A phenylalanine set between a glycine and a proline marks this site on a nuclease-like protein from Actinomycetes. It lies in a loop just past a helix rich in charged side chains, and the binder facing it is a nanobody (VHH). All structures and binding effects described here come from computation, not experiment.

Target sequence: MKTDERAWRIGADGEQAVAAQLAKLGPEWRVLHAIRVGDRGSDIDHLVIGPGGVLTVNAKHHPKASVWVGGDTFMVNGRRVPYIRNSRHEAKRAARLLTEQVGFPVTALGVIAVMGAHQGLKIKKQPEDGAVVVVQRRRISQYVRALPPRLTEREVAAIHEAARRSTTWR

Starting nanobody: QVQLVEYGGGSVQAGGYLRLSCVASGSKVSINLMGWYRQAPGKERELVASISSRGRTYYADSVKGRFTISRDNAKNTVYLQMNSLKPEDTAVYYCAARLDEGNGRLYWGQGTQVTVSS

In silico complex, binder last:
């Protein structure tokens, strides 16, 4: 119980650091934070909507840890964690719910933003199928701005308006 | 795991009309979105019209006001009423569907030719 405050603070610091990176994006990008999805209290840390597409961004902050990524395997200090699987499911669910509301196909990319990996971060191979990407926290804004255009201004606006409604996510 | 079969393509004079239909079969899961894409020779496939499971519709600007999409959920069928057809509407029209579950990719029909003569 006494270590819960430290773990909570580490998670909040990671989320704030990611939000700071996303704030660097230009006005053509829209960012929504802490989206509750479904009845069971699932949250998306950040939803990013802009010319390069729709992204679900979640921070993973592991100070004093070694992080290794090889395809669909994500390791923290030699232990597998389900971050890629969870990000893939989250992005797919977001895309489905947004599609229902806008009436045109929406796809989404899961982004796992890694912070802290002070004992090393190695991304040997990005996750399979292109549905999830692992990015260092400090490189998020650069990564997002480099995405090829895939959404028009009208589509971005429609997706953003749908995403703002709590009823979209239930 | 889903098969899409298009009906209703053909040739018509400019100013005429056609009605396309597409029947989805082979899946017990709900269909998130059904729609129509088209591809003219030398062009990329483009979304023409789509309709979500909640009845929300989308139309490309080039067809808005002339085409109407509708859906019969009981029959897993989508319809495209195409009025005031122009030679520029000539293309292969593809039915597409996205399932509520699965990998999130679109499933495609084989396509049906629509030809509009001036």
């Amino acid at each position: 119980m006494k270590t819960d405050e430290r773990a909570w603070r580490i998670g909040a610091d990671g989320e704030q650091a990611v939000a700071a990176q996303l704030a660097k994006l230009g006005p053509e990008w829209r960012v929504l934070h802490a989206i509750r999805v479904g009845d069971r209290g699932s949250d998306i840390d950040h939803l990013v909507i802009g010319p390069g597409g729709v992204l679900t961004v979640n921070a993973k902050h592991h100070p004093k840890a070694s992080v290794w990524v090889g395809g669909d395997t994500f390791m923290v200090n030699g232990r597998r964690v389900p971050y890629i699987r969870n990000s893939r499911h989250e992005a797919k669910r977001a895309a489905r719910l947004l599609t229902e509301q806008v009436g045109f196909p929406v796809t989404a990319l899961g982004v796992i933003a890694v912070m802290g990996a002070h004992q090393g971060l190695k991304i040997k191979k990005q996750p399979e199928d292109g549905a999830v990407v692992v990015v260092q926290r400090r490189r998020i804004s650069q990564y997002v701005r480099a995405l090829p255009p895939r959404l028009t201004e009208r589509e971005v606006a429609a997706i953003h308006e749908a995403a703002r409604r709590s009823t979209t996510w239930r | 795991q889903v098969q899409l079969v298009e009906y209703g393509g053909g040739s018509v004079q400019a100013g005429g009309y056609l009605r396309l239909s597409c029947v989805a079969s082979g899946s017990k899961v709900s269909i998130n979105l059904m729609g129509w894409y088209r591809q003219a020779p030398g062009k990329e496939r483009e979304l023409v019209a789509s309709i979500s499971s909640r009845g929300r519709t989308y139309y490309a600007d080039s067809v808005k006001g002339r085409f109407t999409i509708s859906r019969d959920n009981a029959k897993n069928t989508v319809y495209l009423q195409m009025n005031s057809l122009k030679p520029e509407d000539t293309a292969v029209y593809y039915c597409a569907a996205r399932l509520d579950e699965g990998n999130g990719r679109l499933y495609w029909g084989q396509g049906t030719q629509v030809t509009v003569s001036s």

Residues are numbered sequentially along each chain, not by an antibody scheme. Each variant is built from and compared with the reference, the best design so far.

What happens with L33R, which replaces a CDR1 leucine resting against target T99, G103, F104 and P105?

Result: Predicted affinity falls sharply, and the starting design remains the reference. The variant cannot be placed reliably on the target, so its contacts are unknown. A long, charged side chain probably suits this largely nonpolar patch poorly.

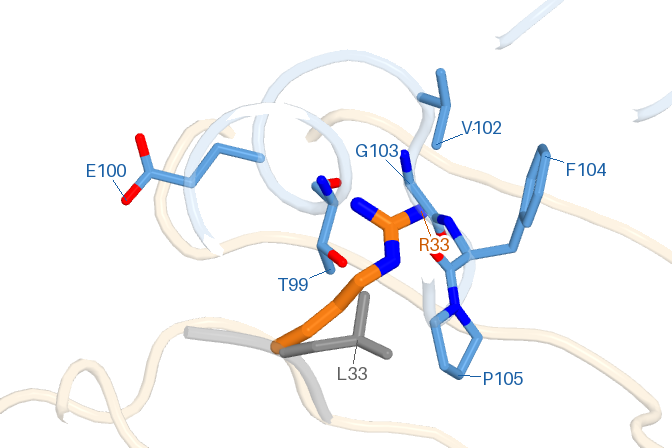
L33R is laid onto the earlier design's pose near target T99, G103, F104 and P105, with the old side chain gray, the new one orange and target residues blue. Each close-up shows one of several predicted models, with close polar atoms joined by dashes; the text counts only contacts that most of the models share.

In CDR1, N32 touches target T99 and hydrogen-bonds to E100 and the backbone of R96. What does N32I do?

Result: The change is predicted to strengthen binding, and this variant becomes the reference. I32 lies against target R96 and E100. Binder D100 gains a salt bridge with R96 and no longer sits near the like charge of E100. Nonpolar contact with the carbon stems of these helix residues, along with better charge pairing, may outweigh the lost hydrogen bonds.

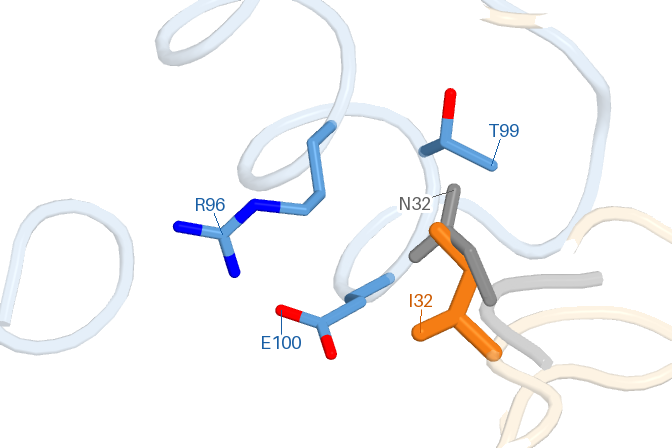
N32I is shown with target R96, T99 and E100.

How does Y58V fare, given that this CDR2 tyrosine now leans on target F104 and R154?

Result: Binding is predicted to weaken greatly. V58 reaches only target G103, although binder S53 gains a hydrogen bond to target E100. Valine is probably too short to span the surface that the aromatic ring covers.

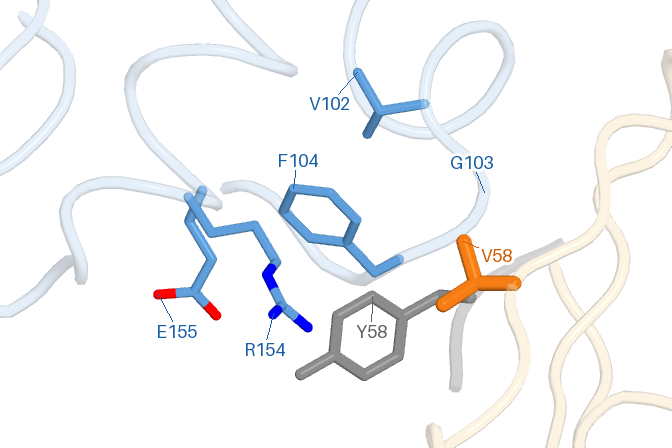
Y58V is shown with target G103, F104 and R154.

What if R54K and R98T are made together? In CDR2, R54 lies against target E100, forms a salt bridge with it and hydrogen-bonds to Q101. In CDR3, R98 contacts target T99 and hydrogen-bonds to it and to the V106 backbone.

Result: Predicted affinity rises, and both changes join N32I in the reference. K54 keeps the contact and salt bridge with E100, while T98 only grazes target P105. Binder D100 settles against target R96, and binder N103 meets target K92 and makes a backbone hydrogen bond to T107. A smaller residue at 98 may let CDR3 sit differently, but neither change can be credited alone.

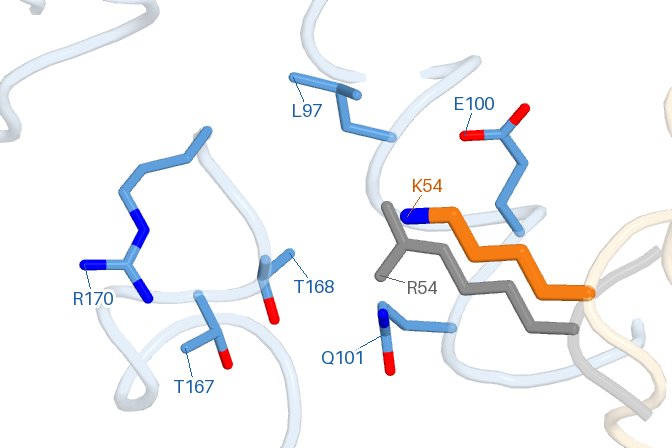
R54K is shown with target E100 and Q101.

What follows from S52G with L106V? In CDR2, S52 touches target E100 and hydrogen-bonds to its backbone, while L106 in CDR3 rests on target P105.

Result: The pair is predicted to weaken binding and is dropped. V106 still meets P105, but G52 has no stable target contact. Binder K54 loses its packing against target E100, as does Y58 against F104 and R154, though binder G104 gains a backbone hydrogen bond with target V106. The serine may help seat CDR2, but its effect is not isolated.

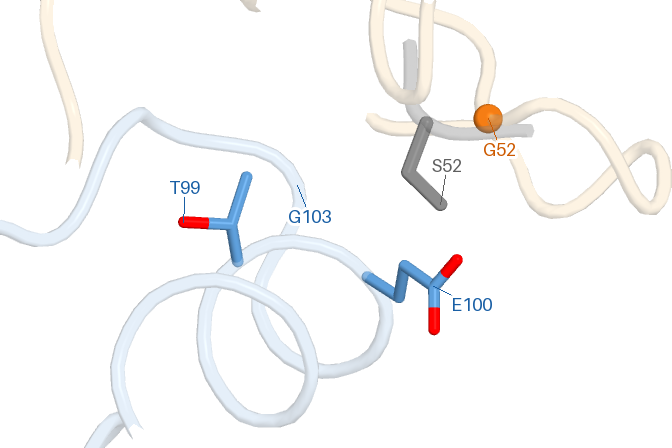
S52G is shown with target T99, E100 and G103.

How does CDR3 take D100A with L106N, where the aspartate contacts target R96 and forms a salt bridge with it, and the leucine touches target P105?

Result: Predicted affinity is about the same, so the reference stays. A100 still touches R96 without the salt bridge, and N106 only brushes P105. Neither the charge pair nor the leucine contact appears essential, although the changes could offset each other.

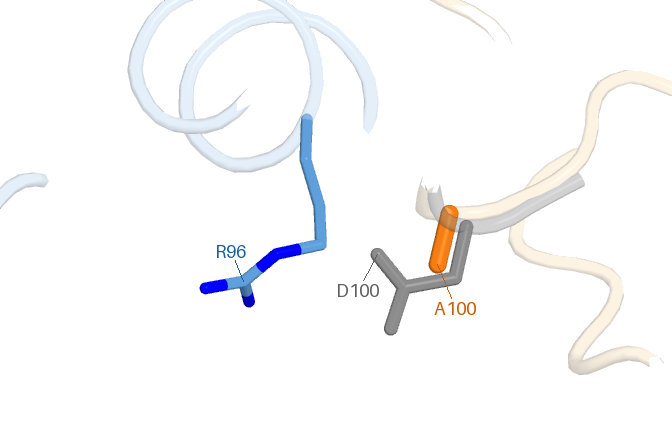
D100A is shown with target R96.

In CDR3, N103 touches target K92 and hydrogen-bonds to the A108 backbone and, through its own backbone, to T107. What comes of N103R?

Result: Predicted affinity falls, and the asparagine is kept. R103 trades those contacts for a salt bridge with target D129 and comes close to target R88 and K92. Repulsion from these positive neighbors and the lost hydrogen bonds probably cost more than the bridge returns.

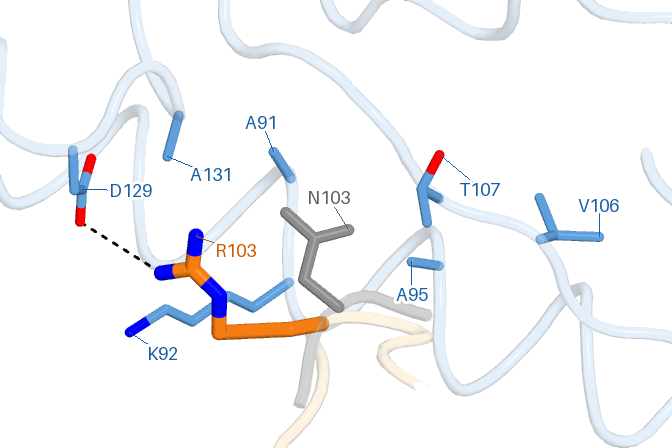
N103R is shown with target K92, T107 and D129.

What about I32Y with D100G, replacing an isoleucine that now lies against target R96 and T99 and the aspartate paired with R96?

Result: A large loss of affinity is predicted, and the reference stands. No dependable bound arrangement emerges, so contacts cannot explain the result. Tyrosine may crowd the helix and glycine may loosen CDR3, but the effects cannot be separated.

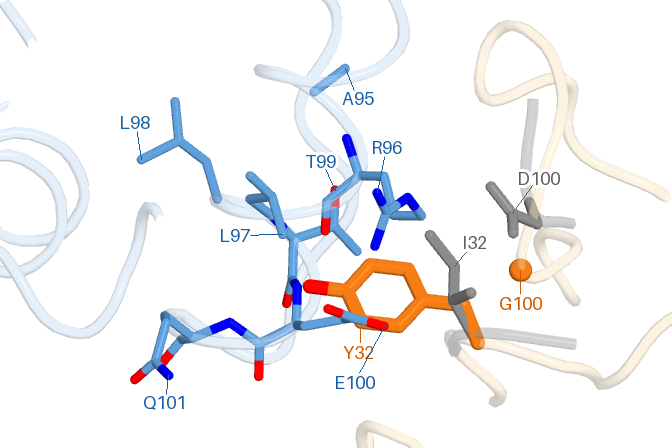
I32Y and D100G are laid onto the earlier design's pose near target R96, T99 and E100.

Does V29S matter, at a CDR1 position with no lasting target contact?

Result: Predicted binding is essentially unchanged, and the change is not carried forward. S29 makes no lasting contact either, which probably explains the indifference.

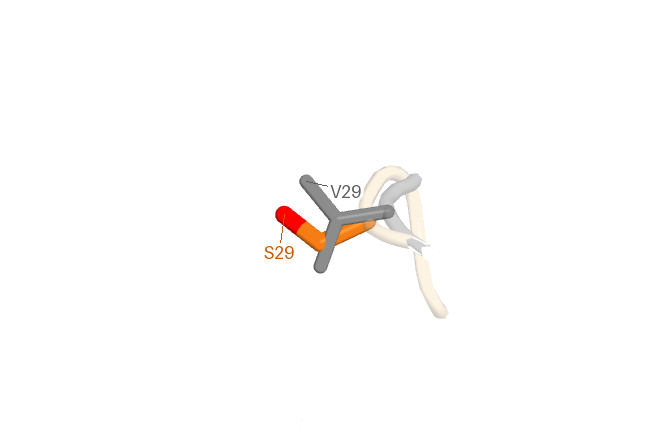
V29S is shown with no target residue near enough to draw.

Its CDR1 neighbor S30 also lacks a stable target contact. What does S30R bring?

Result: Predicted affinity holds roughly level, leaving the reference in place. R30 forms a salt bridge with target E100 but also approaches target R96, and binder S53 gains a hydrogen bond to E100. Attraction and repulsion may cancel here.

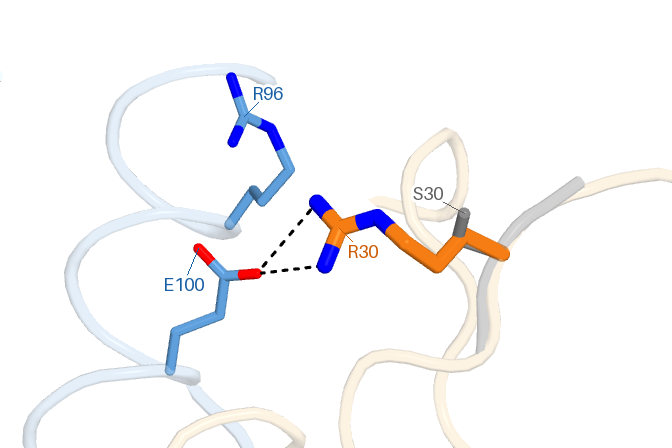
S30R is shown with target R96 and E100.

How does I32E fare, putting an acid where isoleucine touches target R96 and T99?

Result: It is predicted to weaken binding and is set aside. E32 contacts R96, T99 and target E100, bringing negative charges together. That repulsion is a likely cause.

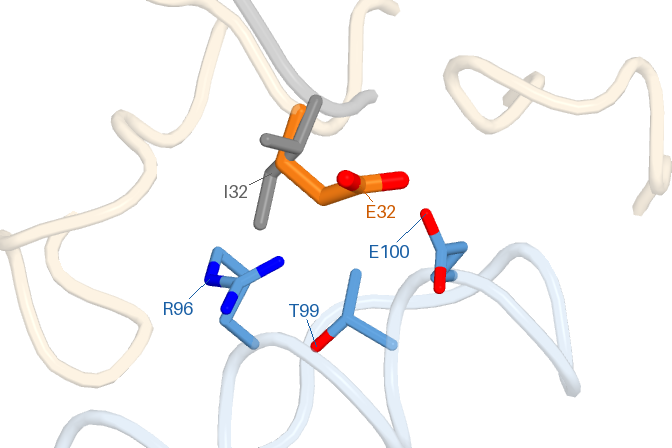
I32E is shown with target R96, T99 and E100.

What does I32H do, with a polar ring replacing the same isoleucine against target R96 and T99?

Result: Predicted affinity falls steeply, so I32 stays. H32 touches both residues and target E100, to which it hydrogen-bonds. Binder S52 exchanges its packing and its bond to the E100 backbone for a bond to that side chain. Binder T98 meets target P105, and binder R56 moves away from target R165. The ring may disturb how CDR2 sits, and, as with asparagine, hydrogen bonding at 32 seems a poor substitute for an aliphatic fit.

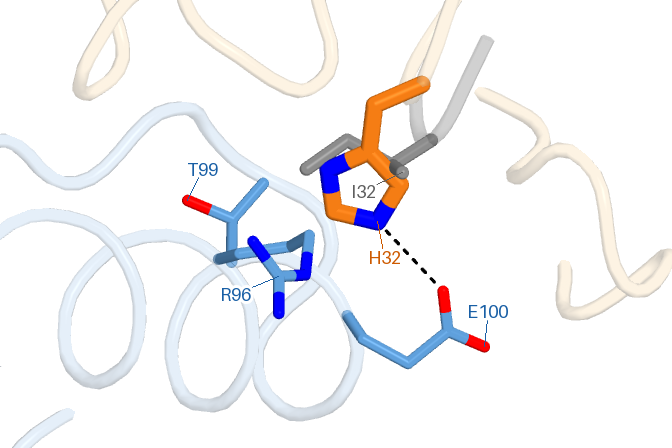
I32H is shown with target R96, T99 and E100.

What is the effect of L33I, which swaps the leucine on target T99, G103, F104 and P105 for its isomer?

Result: Binding is predicted to weaken greatly, and leucine is retained. I33 touches the same residues, while binder N103 loses its backbone hydrogen bond to target T107. These contacts do not explain so large a fall. Branching nearer the backbone may fit the patch less well.

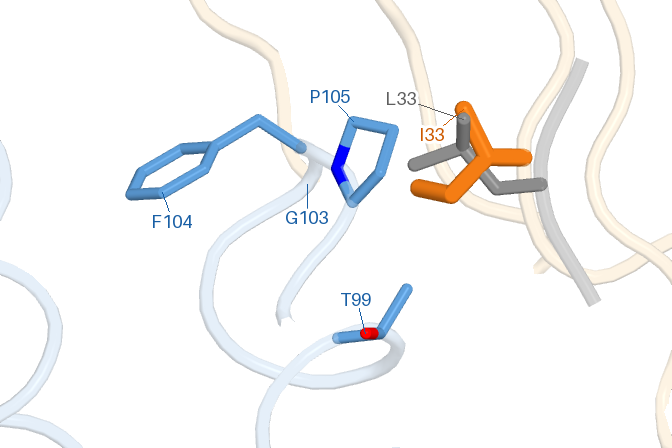
L33I is shown with target T99, G103, F104 and P105.

What if Y58E places a negative charge where the tyrosine meets target F104 and R154?

Result: Predicted affinity falls, and the reference is unchanged. E58 still touches F104 but neither packs against R154 nor forms a salt bridge with it, and binder Y59 loses its backbone hydrogen bond to R154. New hydrogen bonds from binder S53 to target E100 and between the backbones of binder G104 and target V106 apparently do not make up for the ring.

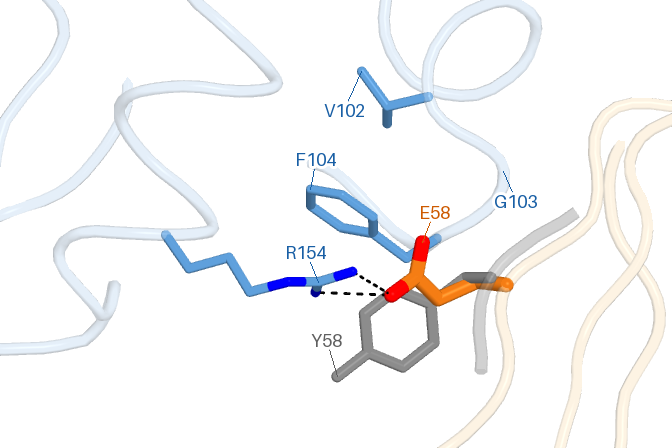
Y58E is shown with target F104 and R154.

What if Y58R places a positive charge at that same contact with target F104 and R154?

Result: The change is predicted to weaken binding sharply, so Y58 stays. R58 lies against target G103 and F104, but the contact with R154 is lost, as is binder Y59's bond to it. Binder S53 gains a hydrogen bond to target E100, and binder N103 touches target T107. Every replacement tried at 58 gives up R154, suggesting that tyrosine's value lies in reaching both it and F104.

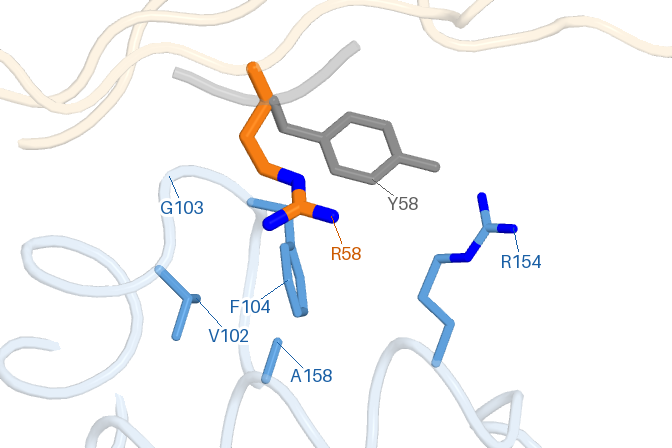
Y58R is shown with target G103, F104 and R154.

The best design overall carries N32I, R54K and R98T. Its predicted affinity is far above that of the start, and its interface is modelled with confidence.

Final sequence: QVQLVEYGGGSVQAGGYLRLSCVASGSKVSIILMGWYRQAPGKERELVASISSKGRTYYADSVKGRFTISRDNAKNTVYLQMNSLKPEDTAVYYCAATLDEGNGRLYWGQGTQVTVSS

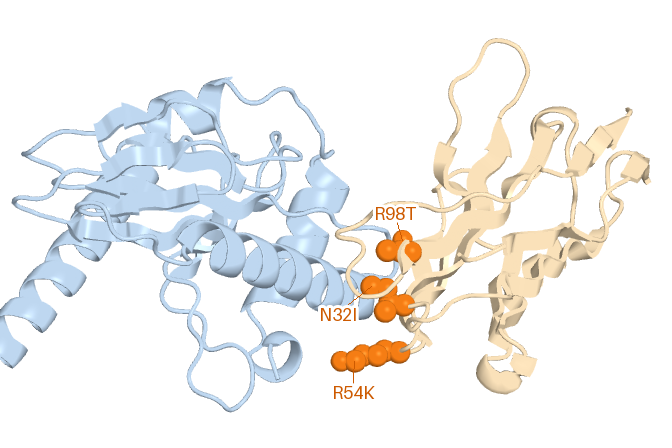
The final complex is shown with the target pale blue, the binder pale orange and the side chains that differ from the start as orange spheres.

What, then, does this target want from a binder? The predictions favor closely fitted hydrophobic and aromatic side chains: isoleucine at binder position 32 against target R96 and T99, leucine at 33 against T99 and the G103 to P105 loop, and tyrosine at 58 across F104 and R154. Around these, they favor asparagine at 103 for its hydrogen bonds to the target loop, lysine at 54 together with threonine at 98, and probably serine at 52 against the target E100 backbone. Binder D61 pairs with target R154 in both the starting and final models, though no variant tests it.

Binder positions 29 and 30 tolerate the changes tried, as do 100 and 106 when changed together to alanine and asparagine. The predictions argue against polar, charged or ring-bearing residues at 32, arginine or even isoleucine at 33, small or charged residues at 58, and a positive charge at 103 beside target R88 and K92.